# Design review: a minibinder against cold shock-like protein CspG

Target, cold shock-like protein CspG: MNNGTVKWFNSEKGFGFITNDNGSDDVFVHFSAIVSEGYKSLNEGDKVTFDTEQDPKNSRKLRAANVRVA

Starting binder: NEEEEEEEEEEEEEVRFLARDLRKVLRELREGKEEVDEDDLFWLSHKLSKYVHSKSPRIRRRVRKYLRILIRIDPSLAEIIEALMQQ

Folding the sequences together gives this model.
Amino acid sequence: MNNGTVKWFNSEKGFGFITNDNGSDDVFVHFSAIVSEGYKSLNEGDKVTFDTEQDPKNSRKLRAANVRVA
Amino acid sequence: NEEEEEEEEEEEEEVRFLARDLRKVLRELREGKEEVDEDDLFWLSHKLSKYVHSKSPRIRRRVRKYLRILIRIDPSLAEIIEALMQQ
């Protein structure tokens, strides 16, 4: 489990990037990875918790999973 | 100096990997495949944008070229890509 800050999120396209607090590279986030009972979106500066997973088609592409606003 | 040379080598290696990912996208488009995903194009754009201000003029030039190719592939990313280039 990781802690991060939303760097930016485009609500029209439904994706963005999270700055990982551990200093590693920014992590891609798609809206479908957001754990929420309501509207799935993020705001720049939100503190989040998340997991990372590899894209099955590109092992170098990491994306966020189980993203929760803290 | 040696620190700058090591940084440039690391940047060039990463840019080479991203270029291979871009060439795969271009090949799939040329072959008429529908597997190209907009979030893959966006991911490439974001990763490449980290090197737009590289201390190496060669890397800056190459990365800007790749970003312009991505805009041609998906013009709806143009505003996002241009904002990334201006950071």

Nothing here was measured experimentally; all structures and effects on binding were predicted by computation.

## The aromatic face and its charged rim

Design 1 changed aspartate 39 to glycine and phenylalanine 42 to isoleucine in the binder's helix 2. Asp39 had lain against target Phe15 and Phe28, forming salt bridges with Lys61 and Arg63, while Phe42 had covered target Trp8, Phe15, Gly16, Phe17 and Phe28. The pair was predicted to improve binding, and this design became the running best. Gly39 made little contact, and Ile42 rested on target Trp8, Phe15 and Phe28. Binder His46 and Leu84 newly engaged target Trp8, and binder Ile80 reached target Asn10. Smaller side chains may have let the binder settle closer.

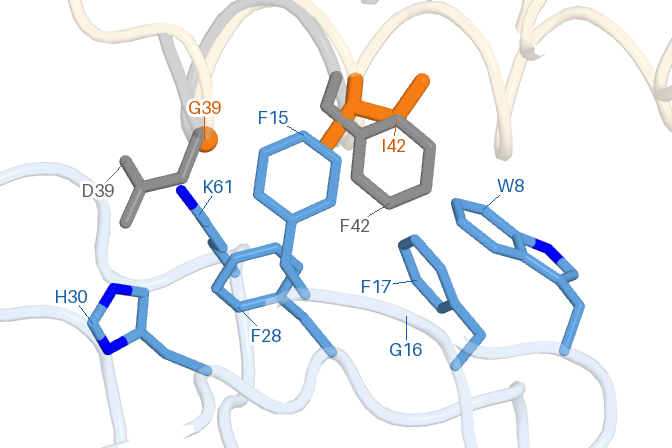
Phenylalanine 42 to isoleucine and aspartate 39 to glycine, with old side chains gray, new ones orange, and target residues including Trp8, Phe15 and Phe28 blue. Only one of the repeated predictions is pictured each time, with dashes for its possible hydrogen bonds; the text follows the consensus of the predictions, so the two can differ.

Design 2 changed asparagine 1 to serine and phenylalanine 17 to leucine. Binder Asn1 had made no lasting contact, while binder Phe17, in helix 1, had leaned on target Arg60. These edits were expected to help and were carried forward in the new running best. Leu17 still met target Arg60 and Ser1 stayed free, so the contacts did not explain the gain.

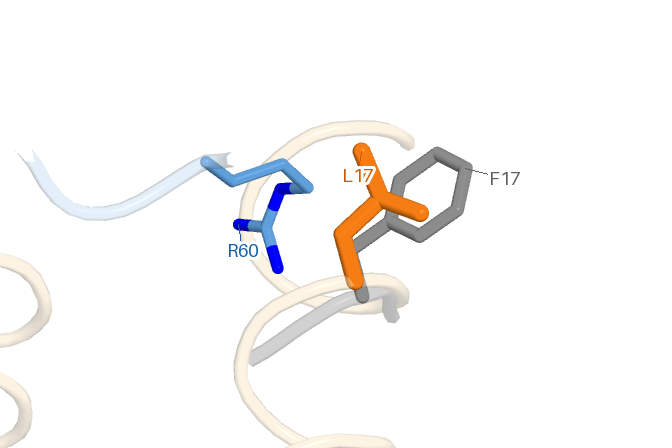
Binder phenylalanine 17 to leucine, beside target Arg60.

Design 3 changed lysine 47 to asparagine and histidine 53 to arginine. Lys47, in helix 2, had paired with target Asp25; His53 lay in a loop without steady contact. Predicted binding was essentially unchanged, and the running best stood. Neither new residue engaged the target, suggesting that this salt bridge was dispensable.

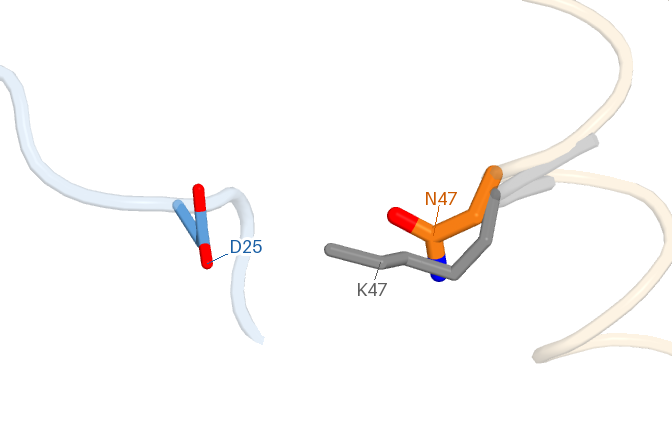
Lysine 47 to asparagine, near target Asp25.

Design 4 changed leucine 17 to aspartate, isoleucine 42 to leucine and lysine 47 to isoleucine. The old residues had touched, respectively, the target's Arg60, its aromatic patch of Trp8, Phe15 and Phe28, and its Asp25. The combination was predicted to impair binding severely. Asp17 stayed against target Arg60, Ile47 had no partner, and Leu42 kept only target Phe15. Since losing the bridge at position 47 had seemed harmless before, the likelier causes were the altered branching at 42 or the added charge at 17.

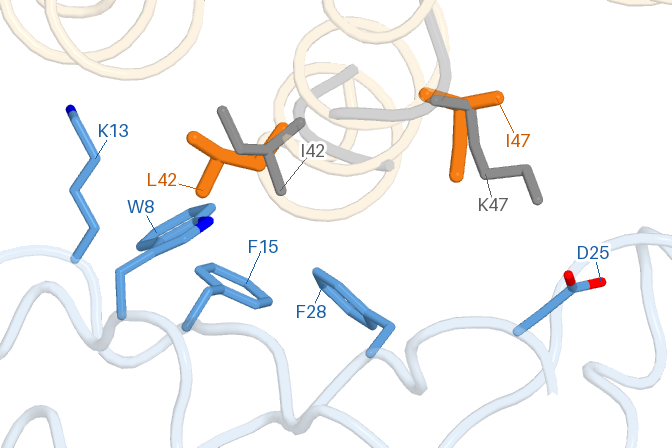
Isoleucine 42 to leucine and lysine 47 to isoleucine, with target Trp8, Phe15, Asp25 and Phe28.

## Helices 2 and 4 around target Trp8, Lys13 and Phe17

Design 5 changed tryptophan 43 to glutamine and leucine 77 to tryptophan. Trp43 had nestled against target Phe17, Arg60 and Lys61, and Leu77, in helix 4, against target Lys13. The edits were expected to hurt greatly. The binder could no longer be placed reliably, perhaps because glutamine could not replace the broad indole ring, though added bulk at 77 may have contributed.

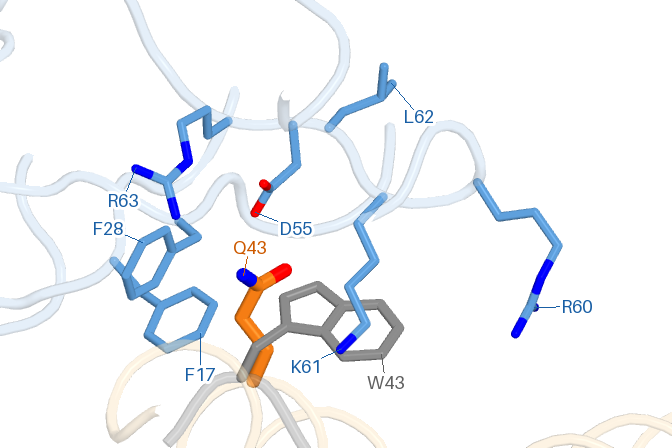
Tryptophan 43 to glutamine, among target Phe17, Phe28, Arg60 and Lys61.

Design 6 changed leucine 18 to isoleucine and isoleucine 80 to lysine. Leu18 had grazed target Arg60, and Ile80, in helix 4, had rested on target Trp8 and Asn10. Binding was predicted to be strongly impaired. Ile18 remained marginal, while Lys80 kept only target Trp8. Binder Trp43 lost target Phe17, and binder His46 lost its hydrogen bond to target Trp8. A charge beside the aromatic patch plausibly unsettled the surrounding packing.

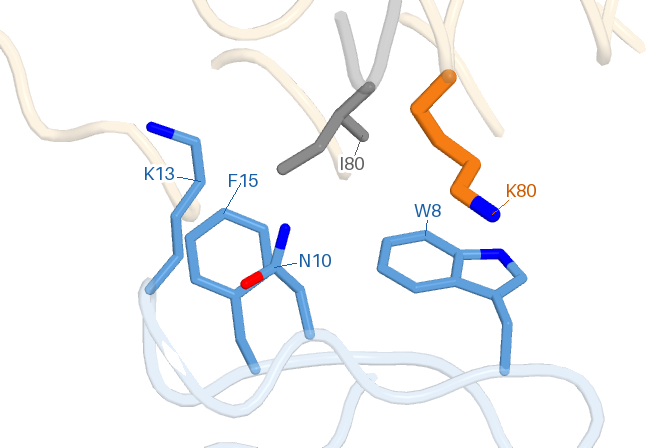
Isoleucine 80 to lysine, near target Trp8 and Asn10.

Design 7 changed glutamate 38 to lysine, tryptophan 43 to arginine and lysine 50 to valine, all in helix 2. Glu38 had paired with target Lys13 and touched Phe15, Trp43 had contacted target Phe17, Arg60 and Lys61, and Lys50 had brushed target Asp25. Together they were expected to hurt badly, and no dependable complex emerged. Positive charges facing the target's lysines and arginine may have been repelled.

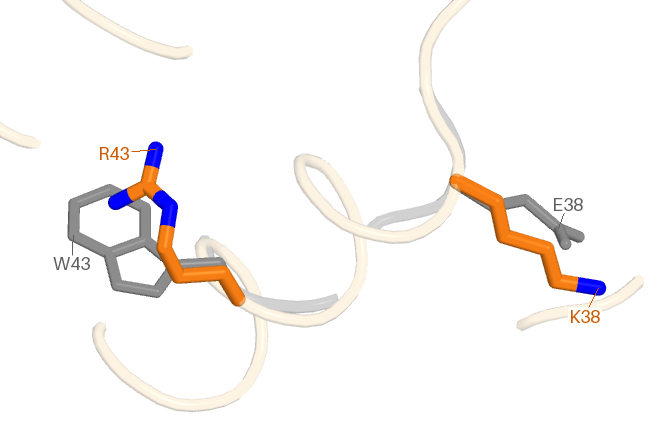
Tryptophan 43 to arginine and glutamate 38 to lysine, with the old binder overlaid on the new pose and no target residue near enough to draw.

Design 8 changed glutamate 38 to valine, lysine 47 to tyrosine and leucine 84 to alanine. Glu38 and Lys47 had formed salt bridges with target Lys13 and Asp25, and Leu84, in helix 4, had covered target Trp8. This set was predicted to impair binding sharply, leaving the binder's position uncertain. Valine could not pair with a charge, and alanine was probably too short to reach the target's tryptophan.

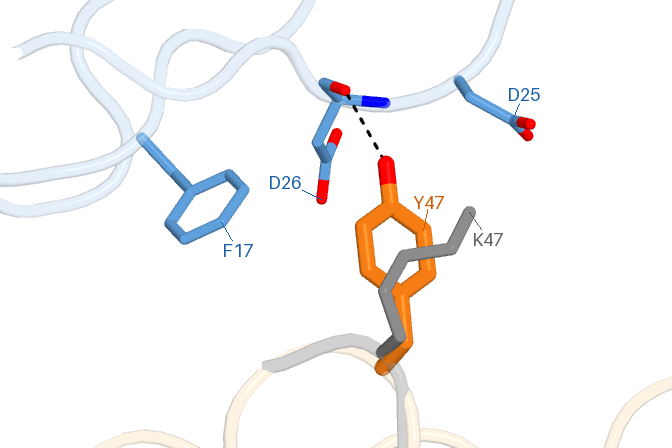
Lysine 47 to tyrosine, with target Phe17, Asp25 and Asp26.

Design 9 changed glutamate 38 to aspartate, serine 76 to phenylalanine and leucine 84 to phenylalanine. Glu38 had bridged to target Lys13, Ser76 had hydrogen-bonded to the same lysine, and Leu84 had touched target Trp8. The edits were expected to hurt considerably. Asp38 kept the salt bridge, Phe76 traded the hydrogen bond for packing, and Phe84 stayed on target Trp8. Binder His46 lost its bond to that tryptophan, and binder Ile80 left target Asn10, suggesting that the larger rings disturbed the fit.

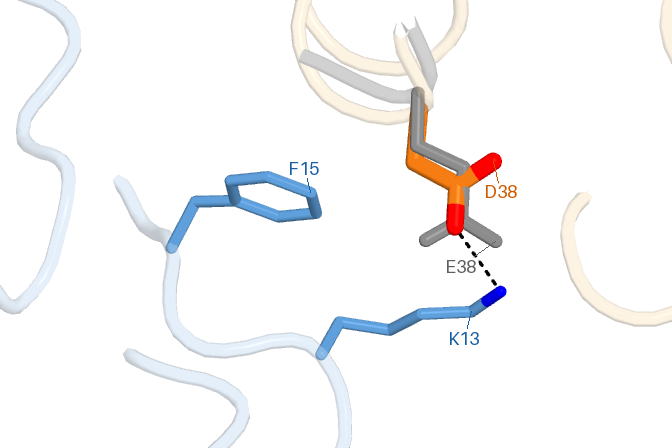
Glutamate 38 to aspartate, beside target Lys13 and Phe15.

Design 10 changed isoleucine 42 to leucine and serine 76 to tryptophan. Ile42 had occupied the aromatic patch, and Ser76 had bonded to target Lys13. A large impairment of binding was predicted. Leu42 exchanged target Phe28 for Phe17, and Trp76 lay against target Lys13 and Phe15. Binder His46 and Ile80 lost the same contacts as in design 9, hinting that bulk at 76 was a shared problem.

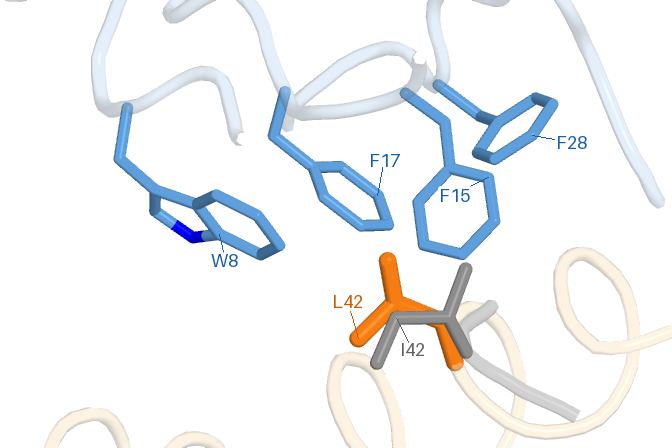
Isoleucine 42 to leucine, among target Trp8, Phe15, Phe17 and Phe28.

Design 11 changed leucine 18 to tyrosine, tryptophan 43 to lysine and histidine 46 to glutamine. Leu18 had skimmed target Arg60, and Trp43 had met target Phe17, Arg60 and Lys61. His46 had touched target Lys7 and Phe17 and hydrogen-bonded to Trp8 and Asp26. These edits were expected to hurt severely. No trustworthy bound arrangement was found, possibly because the rings that had covered target Phe17 were gone.

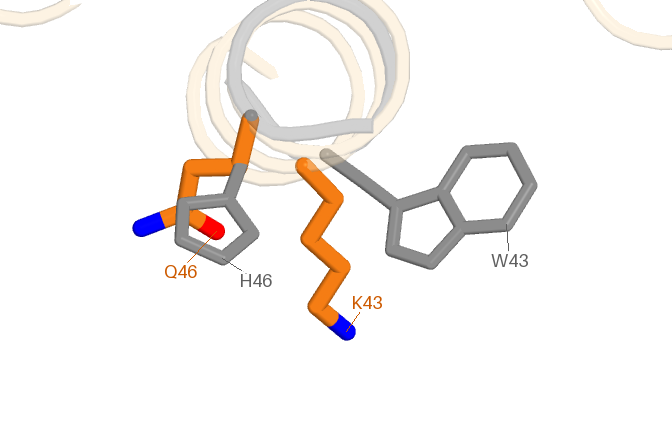
Histidine 46 to glutamine and tryptophan 43 to lysine, with the old binder overlaid on the new pose and no target residue within drawing range.

## The binder's framework and the edge near target Phe15 and Phe28

Design 12 changed leucine 29 to isoleucine, leucine 48 to asparagine and glutamate 79 to proline, in helices 1, 2 and 4. None had been in steady contact with the target. The trio was predicted to improve binding and joined the running best. The new residues also stayed off the target, but binder Glu34, in a loop, gained a salt bridge with target Lys57. A shift in the binder's fold might have been responsible, though no single edit could be credited.

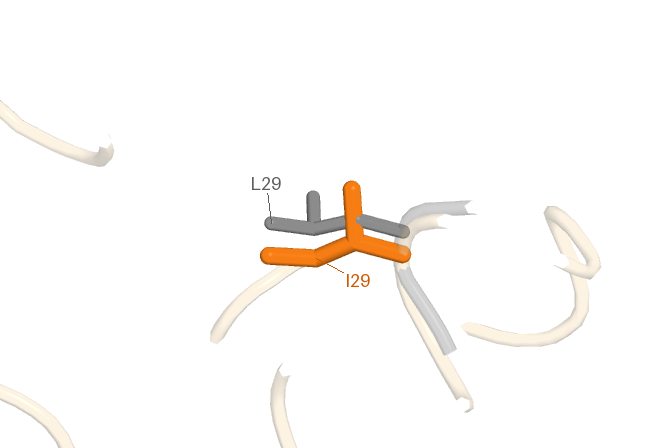
Leucine 29 to isoleucine, with no target residue close enough to show.

Design 13 changed glycine 39 to isoleucine and isoleucine 42 to leucine. Gly39 had only brushed target Phe15, Phe28 and Lys61, while Ile42 had covered target Trp8, Phe15 and Phe28. The pair was expected to hurt greatly. Ile39 reached target Phe28, but Leu42 retained only target Phe15, and binder Leu17 and Asp21 lost target Arg60. Filling the space at 39 may have tilted the binder, although leucine at 42 was again suspect.

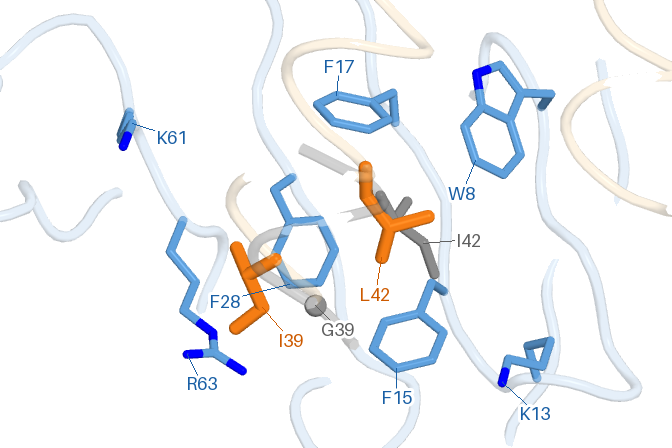
Isoleucine 42 to leucine and glycine 39 to isoleucine, with target Trp8, Phe15, Phe28 and Lys61.

Design 14 changed glutamate 38 to tryptophan and glycine 39 to glutamate. Glu38 had paired with target Lys13, and Gly39 had made only glancing contact. Binding was predicted to be heavily impaired. Trp38 lay on target Lys13 and Phe15, and Glu39 engaged target Phe15, Phe28, His30 and Arg63. However, the salt bridge from 38 disappeared, and binder Glu14 and Leu17 lost target Arg60. The local gains apparently came at the expense of helix 1.

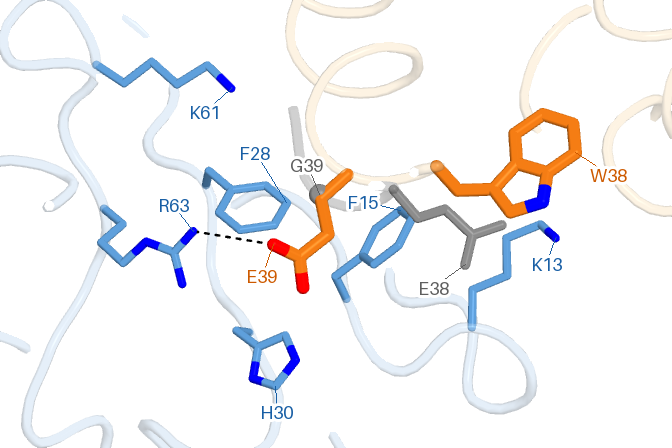
Glycine 39 to glutamate and glutamate 38 to tryptophan, near target Lys13, Phe15, Phe28, His30 and Arg63.

Design 15 changed leucine 17 to asparagine, glutamate 38 to leucine and leucine 84 to lysine. The old residues had contacted target Arg60, Lys13 and Trp8, respectively. The combination was expected to hurt markedly. Asn17 added a backbone hydrogen bond with target Arg60, but Leu38 met target Phe15 instead of Lys13, and Lys84 had no stable partner. Losing both charge pairing and nonpolar packing probably outweighed the new bond.

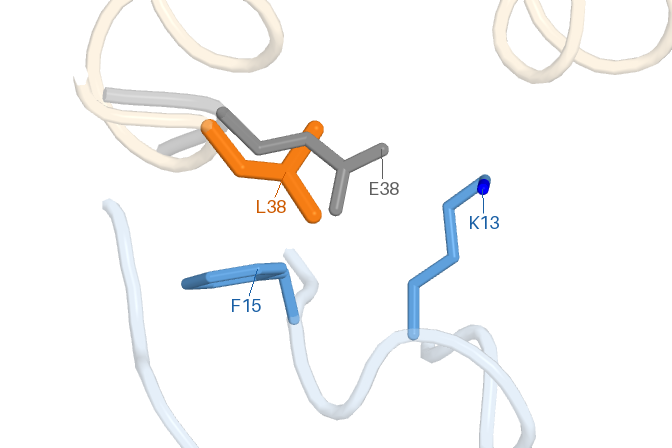
Glutamate 38 to leucine, beside target Lys13 and Phe15.

## The target loops bearing Asp26, Lys57 and Arg60

Design 16 changed glutamate 8 to isoleucine, glycine 39 to serine and histidine 46 to tyrosine. Binder Glu8 had lacked steady contact, Gly39 had scarcely touched the target, and His46 had hydrogen-bonded to target Trp8 and Asp26. The edits were predicted to impair binding greatly. Ile8 remained free, Ser39 bonded to target Lys61, and Tyr46 packed broadly, bonding to target Lys7 and Asp26 but no longer to Trp8. The contacts did not readily explain so large a loss; crowding at 39 or 46 was one possibility.

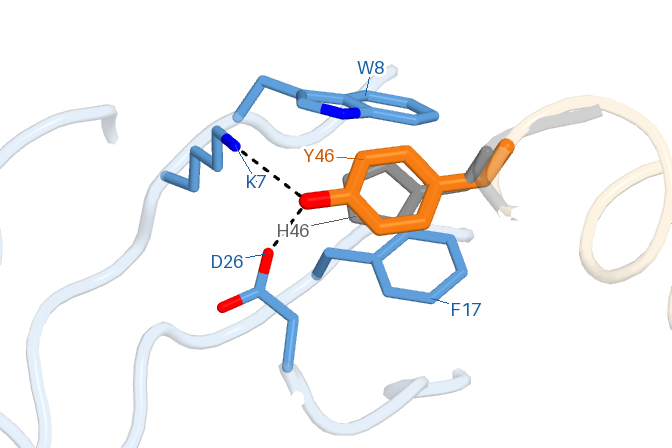
Histidine 46 to tyrosine, among target Lys7, Trp8, Phe17 and Asp26.

Design 17 changed glutamate 14 to aspartate and glutamate 34 to tryptophan. The glutamates had formed salt bridges with target Arg60 and Lys57, respectively. This pair was expected to hurt. Asp14 preserved its bridge while Trp34 found no partner, making the lost pairing with target Lys57 the likelier cause.

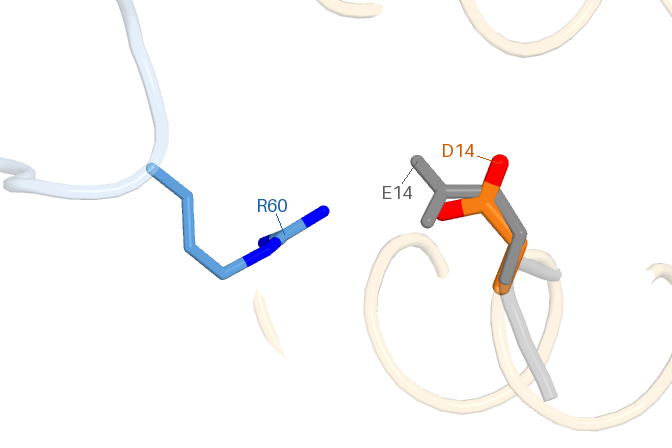
Glutamate 14 to aspartate, beside target Arg60.

Design 18 changed glutamate 34 to tryptophan and histidine 46 to asparagine. Glu34 had paired with target Lys57, and His46 had sat among target Lys7, Trp8, Phe17 and Asp26. Binding was predicted to be severely impaired, and the complex could not be modelled with confidence. Because design 17 had also carried Trp34 and suffered less, the loss of the histidine ring probably added to the damage.

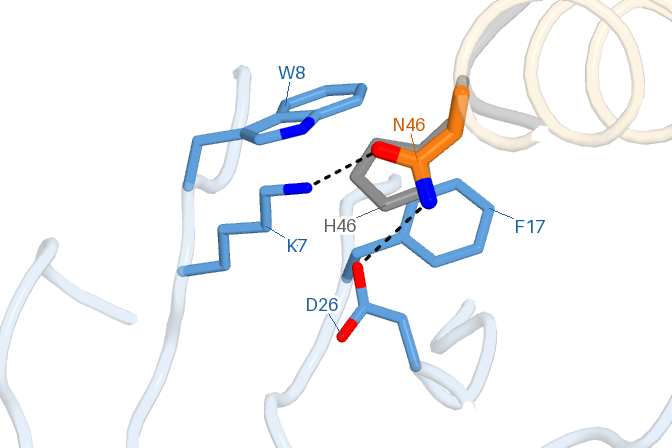
Histidine 46 to asparagine, with target Lys7, Trp8, Phe17 and Asp26.

## The whole interface

The overall best was design 12, which also carried the edits of designs 1 and 2 and was predicted to bind far better than the starting binder.

Final binder: SEEEEEEEEEEEEEVRLLARDLRKVLREIREGKEEVDEGDLIWLSHKNSKYVHSKSPRIRRRVRKYLRILIRIDPSLAPIIEALMQQ

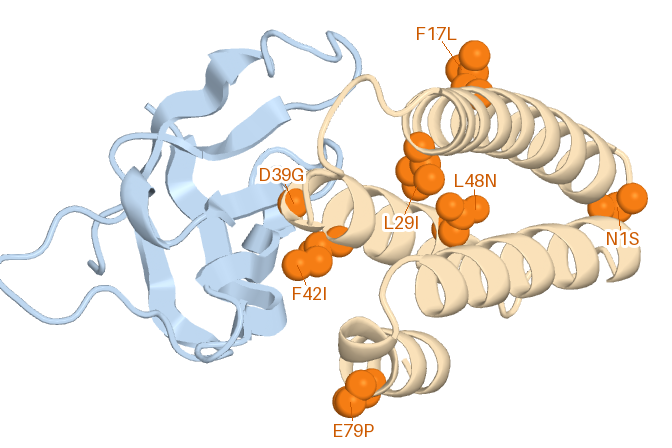
The final complex, with the target pale blue, the binder pale orange and side chains that differ from the start as orange spheres.

The predictions favored a close fit over the target's Trp8, Phe15, Phe17 and Phe28. In binder helix 2, that meant glycine at 39, a compact, branched isoleucine at 42, a broad tryptophan ring at 43, and a histidine at 46 able to hydrogen-bond to target Trp8 and Asp26. In helix 4, they favored aliphatic Ile80 and Leu84 against target Trp8, and a small, polar Ser76 beside target Lys13.

Around this core, the preferred design set acidic residues against the target's basic rim: binder Glu38 with target Lys13, Glu34 with Lys57, Glu14 and Asp21 with Arg60, and Asp40 with Lys61. Binder Leu17 gave target Arg60 a nonpolar surface, while binder Lys47's bridge to target Asp25 appeared optional.

Since edits always came in groups, these preferences remained inferences. The predictions argued against replacing binder Trp43, His46 or Glu38, using leucine at 42, enlarging 39 or 76, and placing lysine at 80 or 84. They also disfavored designs that gained local contacts while loosening the fit elsewhere.